# Shaping a minibinder against a site-specific integrase

The starting design is an 82-residue minibinder that lays its first helix across a mostly helical patch of a site-specific integrase from Hyphomicrobiales.

Target sequence, possibly a single domain: MESPLRRNPLTDLALKVKDNKRDRRLREGEFEKLLIAGRKTRNRMLIPIVRLALETAMRRGEILALRFRDVDIERCMATIQDSKNGHSRTIPLSSLAVAILETTIAVMNEKGKAQNARIFPLTPVAVRLAWDKLTKRAIIDDLHFHDLRHEAISRFFEKGLTVPEVASISGHRDIRMLLRYAHADKAQLAKKLQ

Starting binder sequence: MLYKLRLFVYPDGSKSPIFEKDIIINAKNEEVAKVSAEIRFYLFIKEKLEKLKKGKKYKIKAIVENEDGTIIDTLEEEVEVE

Computed backbone of the complex, before any changes:
């Protein structure tokens, strides 16, 4: 017996296209509201997941698929399986991303469990439900989990990363998908030409 | 640099903790230390909610200290065990 909430394929496609066009950034104070609301969440791994998404631009599924063997703390690297096309990518990790992963691994893998185990042992449904409760508790409207990836990519460009550099991290194979972010700061360009 | 994360569990209305634990955090700087402490604090709360008496309220507190003993962050949460 199917769930009364099941959707037809055309509805799911329309929702996917809508998310790809979203321009939603985190507004001033919203991340702080998420952190405060996160203290009350039953799912104590949600805030680490949110922080990791913001630091790495990883998709939710990529974060949930991360295994202990995929993270090299010493080299500050993570290997991400691309669920959409089967290719993997290895990305560098910021100091904050390393801290998030190293701390979570230390607590979750205290006994040195199997290297194939997931760092974040949660289902996508569990994360979606926890996210919905989190944003409701934080009194934040119209913020989807996937918007965190848009925020992270925007932050990479604000830090001065080039389109190829961002593409190598985000996993975009078609760089045209990144053009909406790639607007040059004329003053910064003038500096580079000197 | 070495930071100290001090964790405490207080029963509601008590000035004396029923649990204390110190954790050493090796972090590049204060920002990294605070994020590590926050994650440990959340997971500590999760662990304690599984072991504390149902229907009781507790205050769970974290103090983050640098090498000089200066407090650089404090985290606090009141919880009721379900």
């Amino acid at each position: 017996m199917e769930s009364p909430l099941r959707r037809n394929p055309l509805t799911d496609l329309a929702l996917k296209v809508k998310d790809n066009k979203r321009d939603r950034r985190l507004r001033e104070g919203e991340f702080e509201k998420l952190l405060i609301a996160g203290r009350k969440t039953r799912n104590r791994m949600l805030i680490p997941i949110v922080r990791l998404a913001l630091e790495t631009a990883m998709r939710r599924g990529e974060i949930l698929a991360l295994r202990f063997r995929d993270v090299d703390i010493e080299r500050c690297m993570a290997t991400i399986q691309d669920s959409k096309n089967g290719h993997s990518r290895t990305i560098p990790l910021s100091s904050l991303a390393v801290a998030i992963l190293e701390t979570t691994i230390a607590v979750m893998n205290e006994k040195g469990k199997a290297q194939n185990a997931r760092i974040f042992p949660l289902t996508p449904v569990a994360v979606r439900l926890a996210w919905d409760k989190l944003t409701k508790r934080a009194i934040i409207d119209d913020l989807h989990f996937h918007d965190l990836r848009h925020e992270a990519i925007s932050r990479f460009f604000e830090k001065g990363l080039t389109v190829p550099e961002v593409a190598s991290i985000s996993g975009h194979r078609d760089i045209r998908m990144l053009l909406r972010y790639a607007h040059a700061d004329k003053a910064q360009l003038a500096k580079k030409l000197q | 640099m070495l930071y100290k994360l001090r964790l405490f569990v207080y029963p509601d209305g008590s000035k004396s903790p029923i649990f204390e634990k110190d954790i050493i955090i090796n972090a590049k700087n204060e920002e990294v230390a605070k994020v590590s402490a926050e994650i440990r604090f959340y997971l500590f709360i999760k662990e304690k909610l599984e072991k504390l008496k149902k229907g009781k309220k507790y205050k769970i507190k974290a103090i983050v200290e640098n090498e000089d003993g200066t407090i650089i962050d404090t985290l606090e949460e009141e919880v009721e065990v379900e």

Binder E31, V35, I39 and L43 cover a largely nonpolar surface that includes target P48, L96, I100 and V107. Binder S36 hydrogen-bonds to target T103, and binder E38 forms a salt bridge with target R51. Farther along the helix, Y42, I45 and K46 gather around R44, in an arginine-rich target loop.

The structures and effects on binding described here come from a structure prediction model, so they are presumably sensible estimates, but none is measured.

## Y42A

Q: What happens when binder Y42 shrinks to alanine?

A: Predicted binding is improved, and this mutant becomes the working design. The tyrosine lies against target R39, R44 and I47, whereas alanine only grazes R44. Since less contact does better, the ring may have been crowding this stretch.

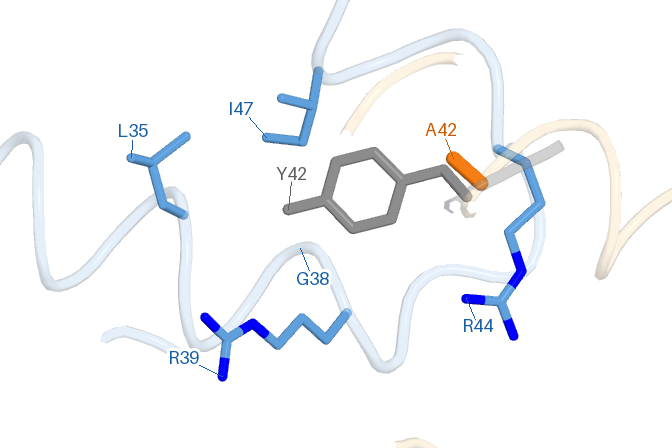
Y42A beside target L35, G38, R39, R44 and I47, with the old side chain gray, the new one orange and target residues blue. Dashes in these pictures mark polar contacts in a single prediction; the description keeps to bonds found in a majority of the models.

## K46L

Q: How does leucine fare in place of binder K46, one helical turn along?

A: It scores above the working design and is kept. Lysine rests on target R44, while leucine lightly brushes target R42, R44 and M45. Removing a positive charge among arginines plausibly helps. Elsewhere, binder E38 gains contact with target I47, and binder E77 loses its salt bridge to target R44.

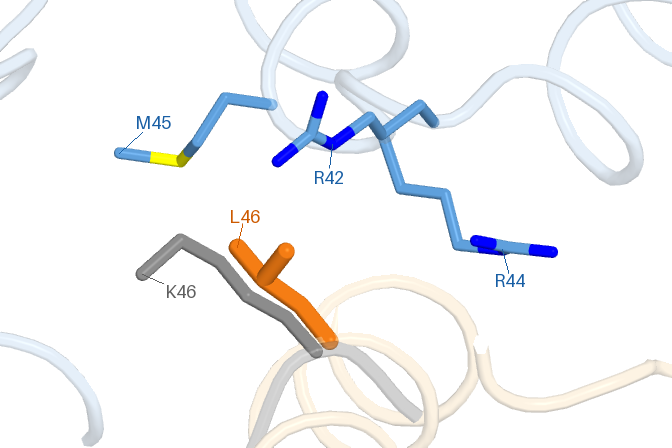
K46L near target R42, R44 and M45.

## L75M

Q: Does replacing L75, on the binder's fourth strand, with methionine matter?

A: Predicted binding is essentially unchanged, so leucine stays. Methionine settles against target R39, which leucine hardly reaches, but the added contact brings no evident benefit.

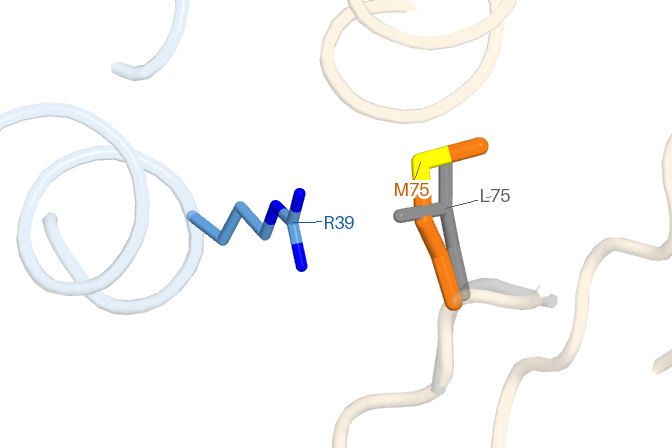
L75M next to target R39.

## L49R

Q: What does arginine do in place of L49, late in the binder helix?

A: Predicted binding is reduced, and the mutant is set aside. Leucine skims target R44, whereas arginine finds no lasting partner, and binder E38 parts from target I47. These small losses explain the result only loosely.

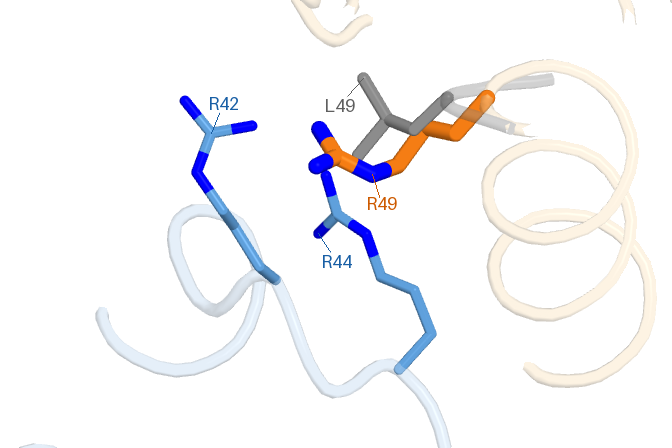
L49R with target R42 and R44.

## V32A+L49R

Q: And if L49R comes with alanine replacing V32, early in the same helix?

A: The pair scores above the working design, and both replacements are carried forward. The binder shifts its pose. Position 32 trades faint contact with target L96 and A99 for a seat on S95, while binder R49 grazes target R39 and K40.

Binder K28 now rests on target S95, binder N29 hydrogen-bonds to that serine, and binder V35 reaches target A99. Binder E31, E38 and L43 ease away from target L96, I47 and M45, respectively. Because L49R alone does worse, V32A makes the difference here, perhaps by letting the helix reseat.

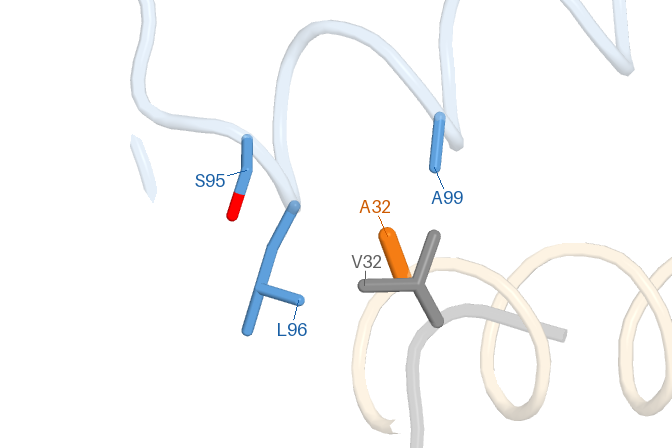
V32A facing target S95, L96 and A99.

## K28S

Q: What follows when K28, in a binder loop, becomes serine?

A: Predicted binding is greatly reduced, so lysine stays. Serine scarcely reaches target S95, and binder V35, I39 and F41 lose their hold on target A99, R51 and R39, although binder I45 meets target R44. The long lysine may steady the whole pose by leaning on target S95.

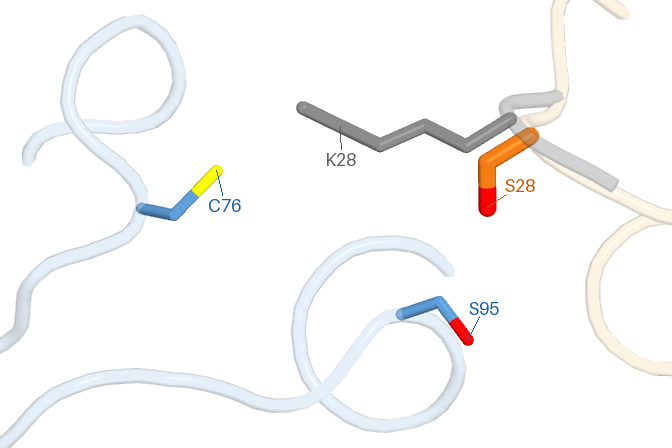
K28S near target C76 and S95.

## A32G+L43F

Q: How does the binder helix respond to glycine at 32 and phenylalanine at 43?

A: This mutant scores below the working design and is dropped. Glycine gives up target S95 and only brushes L96 and A99. Phenylalanine adds target M45 and M108 to leucine's partners, R44 and V107, but binder N29 loses its hydrogen bond to target S95. Glycine may loosen the helix, or the ring may displace it; the two effects cannot be separated.

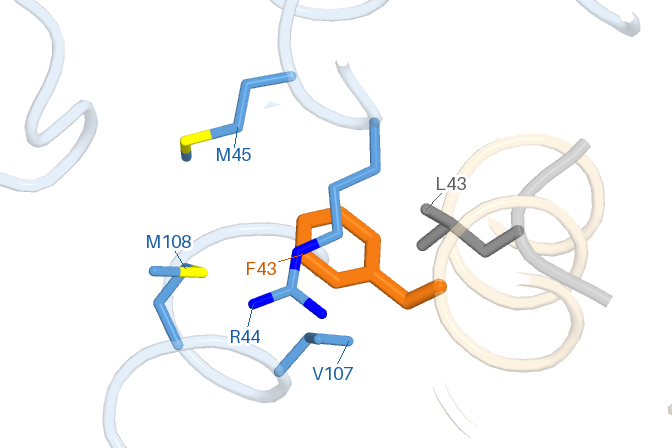
L43F among target R44, M45, V107 and M108.

## L75N

Q: What about polar asparagine in place of binder L75?

A: It scores far below the working design and is discarded. Both side chains merely graze target R39, so the local contact explains little. Farther off, binder N29, V35 and I39 lose contacts with target S95, A99 and R51, despite a new salt bridge from binder E77 to target R44. With methionine tolerated earlier, this strand position may need a nonpolar residue to support the binder's fold.

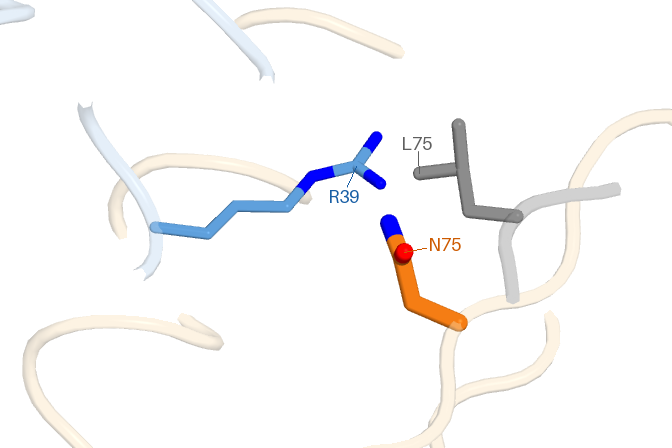
L75N beside target R39.

## R40Q

Q: What is the effect of neutral glutamine at binder R40, midway along the helix?

A: Predicted binding is about the same, and arginine remains. Either residue lies on target T103 and V107, suggesting that the charge is dispensable. Binder V35 slips off target A99 at no apparent cost.

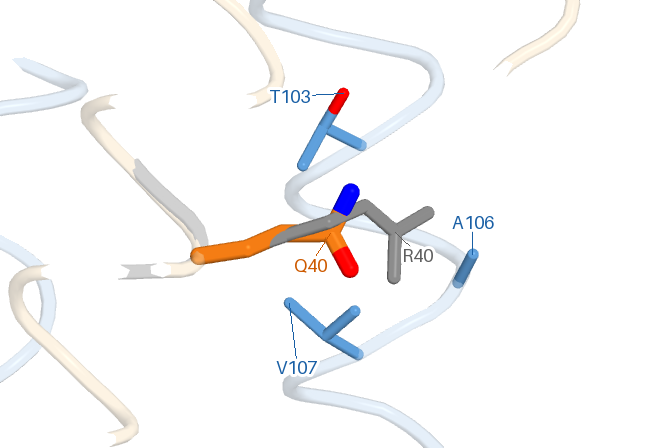
R40Q over target T103, A106 and V107.

## K28T+R49D

Q: Where do threonine at binder position 28 and aspartate at 49 lead?

A: Predicted binding is sharply reduced, and neither is kept. Threonine has only slight contact with target S95, and aspartate loses arginine's light touch on target R39 and K40. Binder E77 gains a salt bridge to target K40, but binder N29 no longer bonds to target S95. The result echoes K28S, though either replacement could contribute.

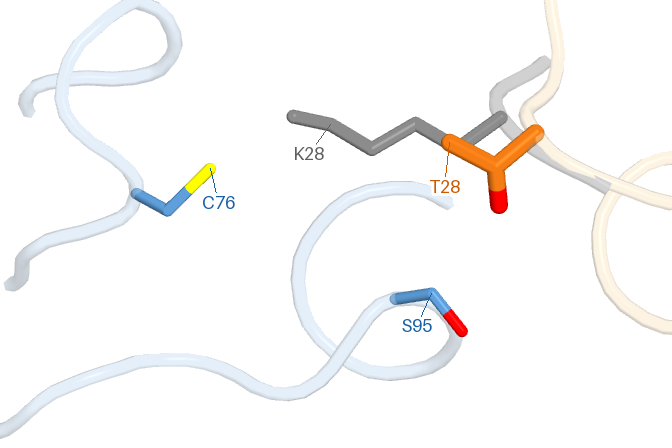
K28T near target C76 and S95.

## E31R

Q: What comes of reversing the charge of E31, early in the binder helix?

A: The mutant scores about level with the working design, which keeps glutamate. Arginine sits more fully on target L96, but a leucine offers neither charge a partner, which may explain the indifference.

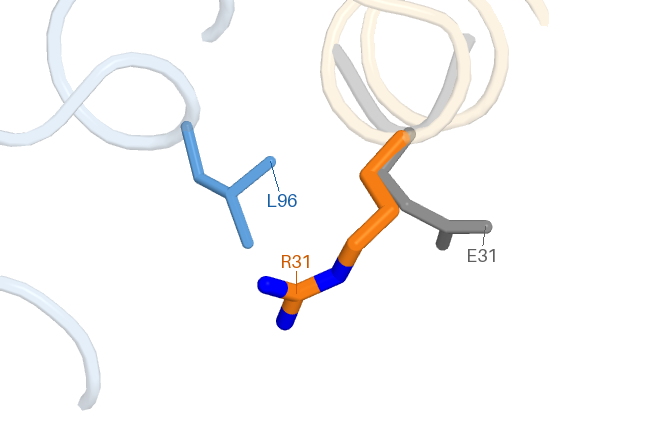
E31R beside target L96.

## F41D+R49D

Q: How do aspartates at binder F41 and R49 fare near the target's basic loop?

A: Predicted binding is reduced, so the working design stands. Position 41 exchanges its ring's contact with target R39 for a backbone hydrogen bond to target R44, and binder D49 has no stable partner. Binder N29, V35 and I39 again lose contacts with target S95, A99 and R51. Complementary charge alone seems insufficient.

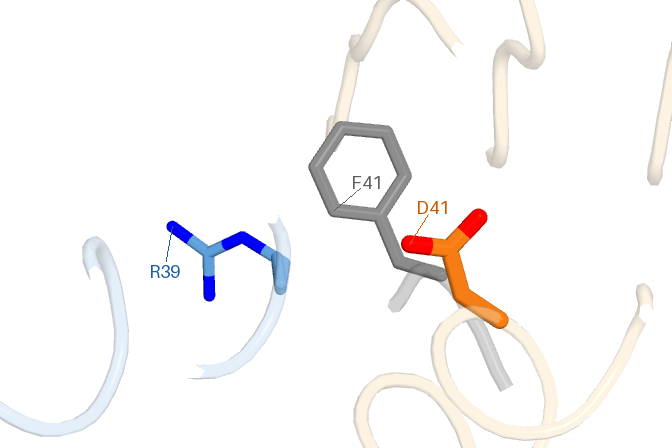
F41D next to target R39.

## F19Y

Q: Does tyrosine in place of F19, on the binder's second strand, make a difference?

A: Predicted binding is effectively unchanged, and phenylalanine is retained. Neither ring makes sustained contact with the target, so the added hydroxyl presumably has nothing there to engage.

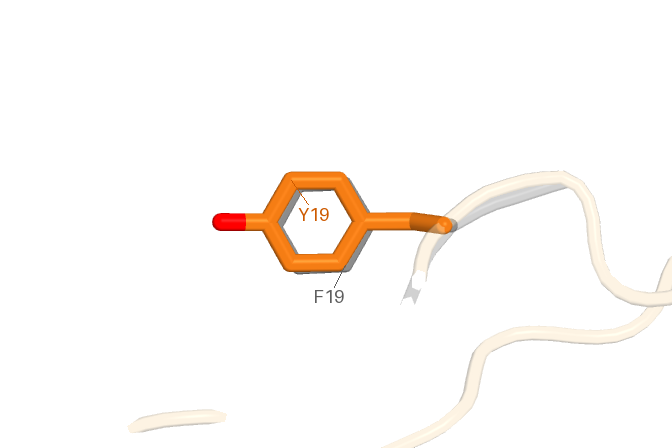
F19Y, with no target residue close enough to be drawn.

## L43N+L75M

Q: What results from asparagine at binder helix position 43 together with methionine at strand position 75?

A: Predicted binding is improved, and both join the working design. Asparagine preserves leucine's contact with target V107 and hydrogen-bonds to target R44, while methionine just skims target R39. Binder E77 moves its salt bridge from target R39 to K40, binder S36 nestles against target T103, and binder I39 leaves target R51.

The new hydrogen bond is a plausible cause, since L75M alone is neutral in an earlier design, but neither replacement is isolated in this one.

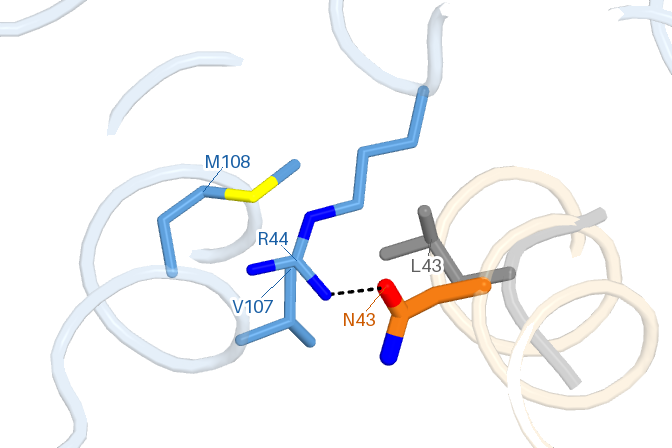
L43N among target R44, V107 and M108.

## R40Q alongside N43 and M75

Q: How does binder R40Q behave in this new setting?

A: Predicted binding is again practically unchanged, so arginine stays. Glutamine keeps the same partners, target T103 and V107. Binder I39 and E77 recover contacts with target R51 and R39, while binder S36 sits less snugly on target T103.

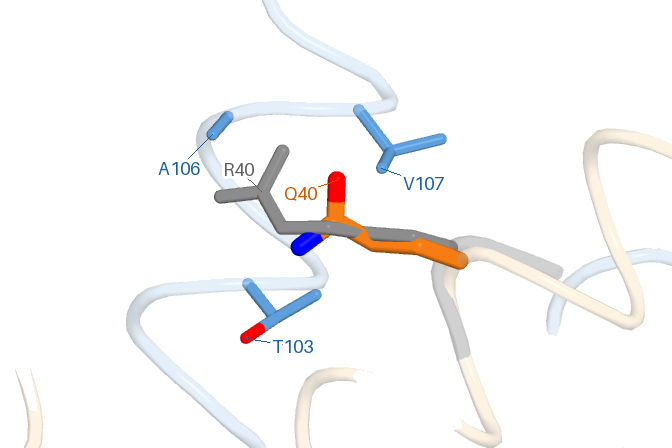
R40Q beside target T103, A106 and V107.

## The final design

The best design carries V32A+Y42A+L43N+K46L+L49R+L75M. It scores far above the start, and its interface is predicted with confidence.

Final binder sequence: MLYKLRLFVYPDGSKSPIFEKDIIINAKNEEAAKVSAEIRFANFILEKREKLKKGKKYKIKAIVENEDGTIIDTMEEEVEVE

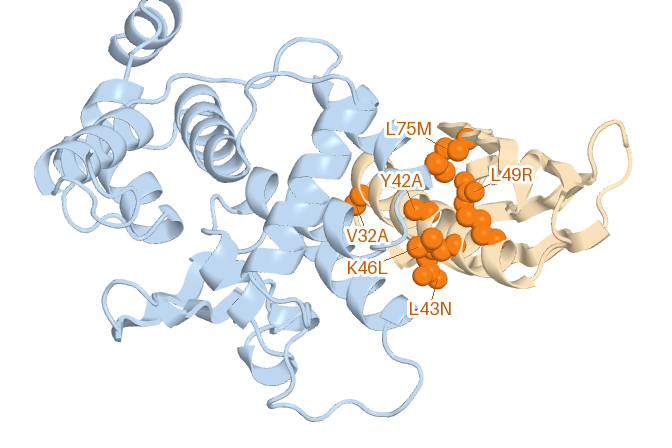
The final complex, with the target pale blue, the binder pale orange and side chains that differ from the start as orange spheres.

## What this target wants from a binder

The predictions favor a helix with a nonpolar center and polar anchors. Binder V35 and I39 cover target P48, A99 and I100, while binder S36 and E38 bond to target T103 and R51, although none of these four is varied. Near target S95, the preferred binder arrangement is a long K28, a hydrogen-bonding N29 and a small A32.

Toward the target's basic loop, the predictions favor a small residue at binder position 42, leucine over lysine at 46, and probably a hydrogen-bond acceptor at 43. Binder F41 rests on target R39, and binder E77 pairs with target K40. Binder position 75 does best when nonpolar, while 19, 31 and 40 tolerate the replacements tried.

The predictions argue against a short side chain at binder position 28, asparagine at 75, and the pairs A32G+L43F and F41D+R49D. Arginine at 49 is accepted alongside A32 but is unfavorable on its own.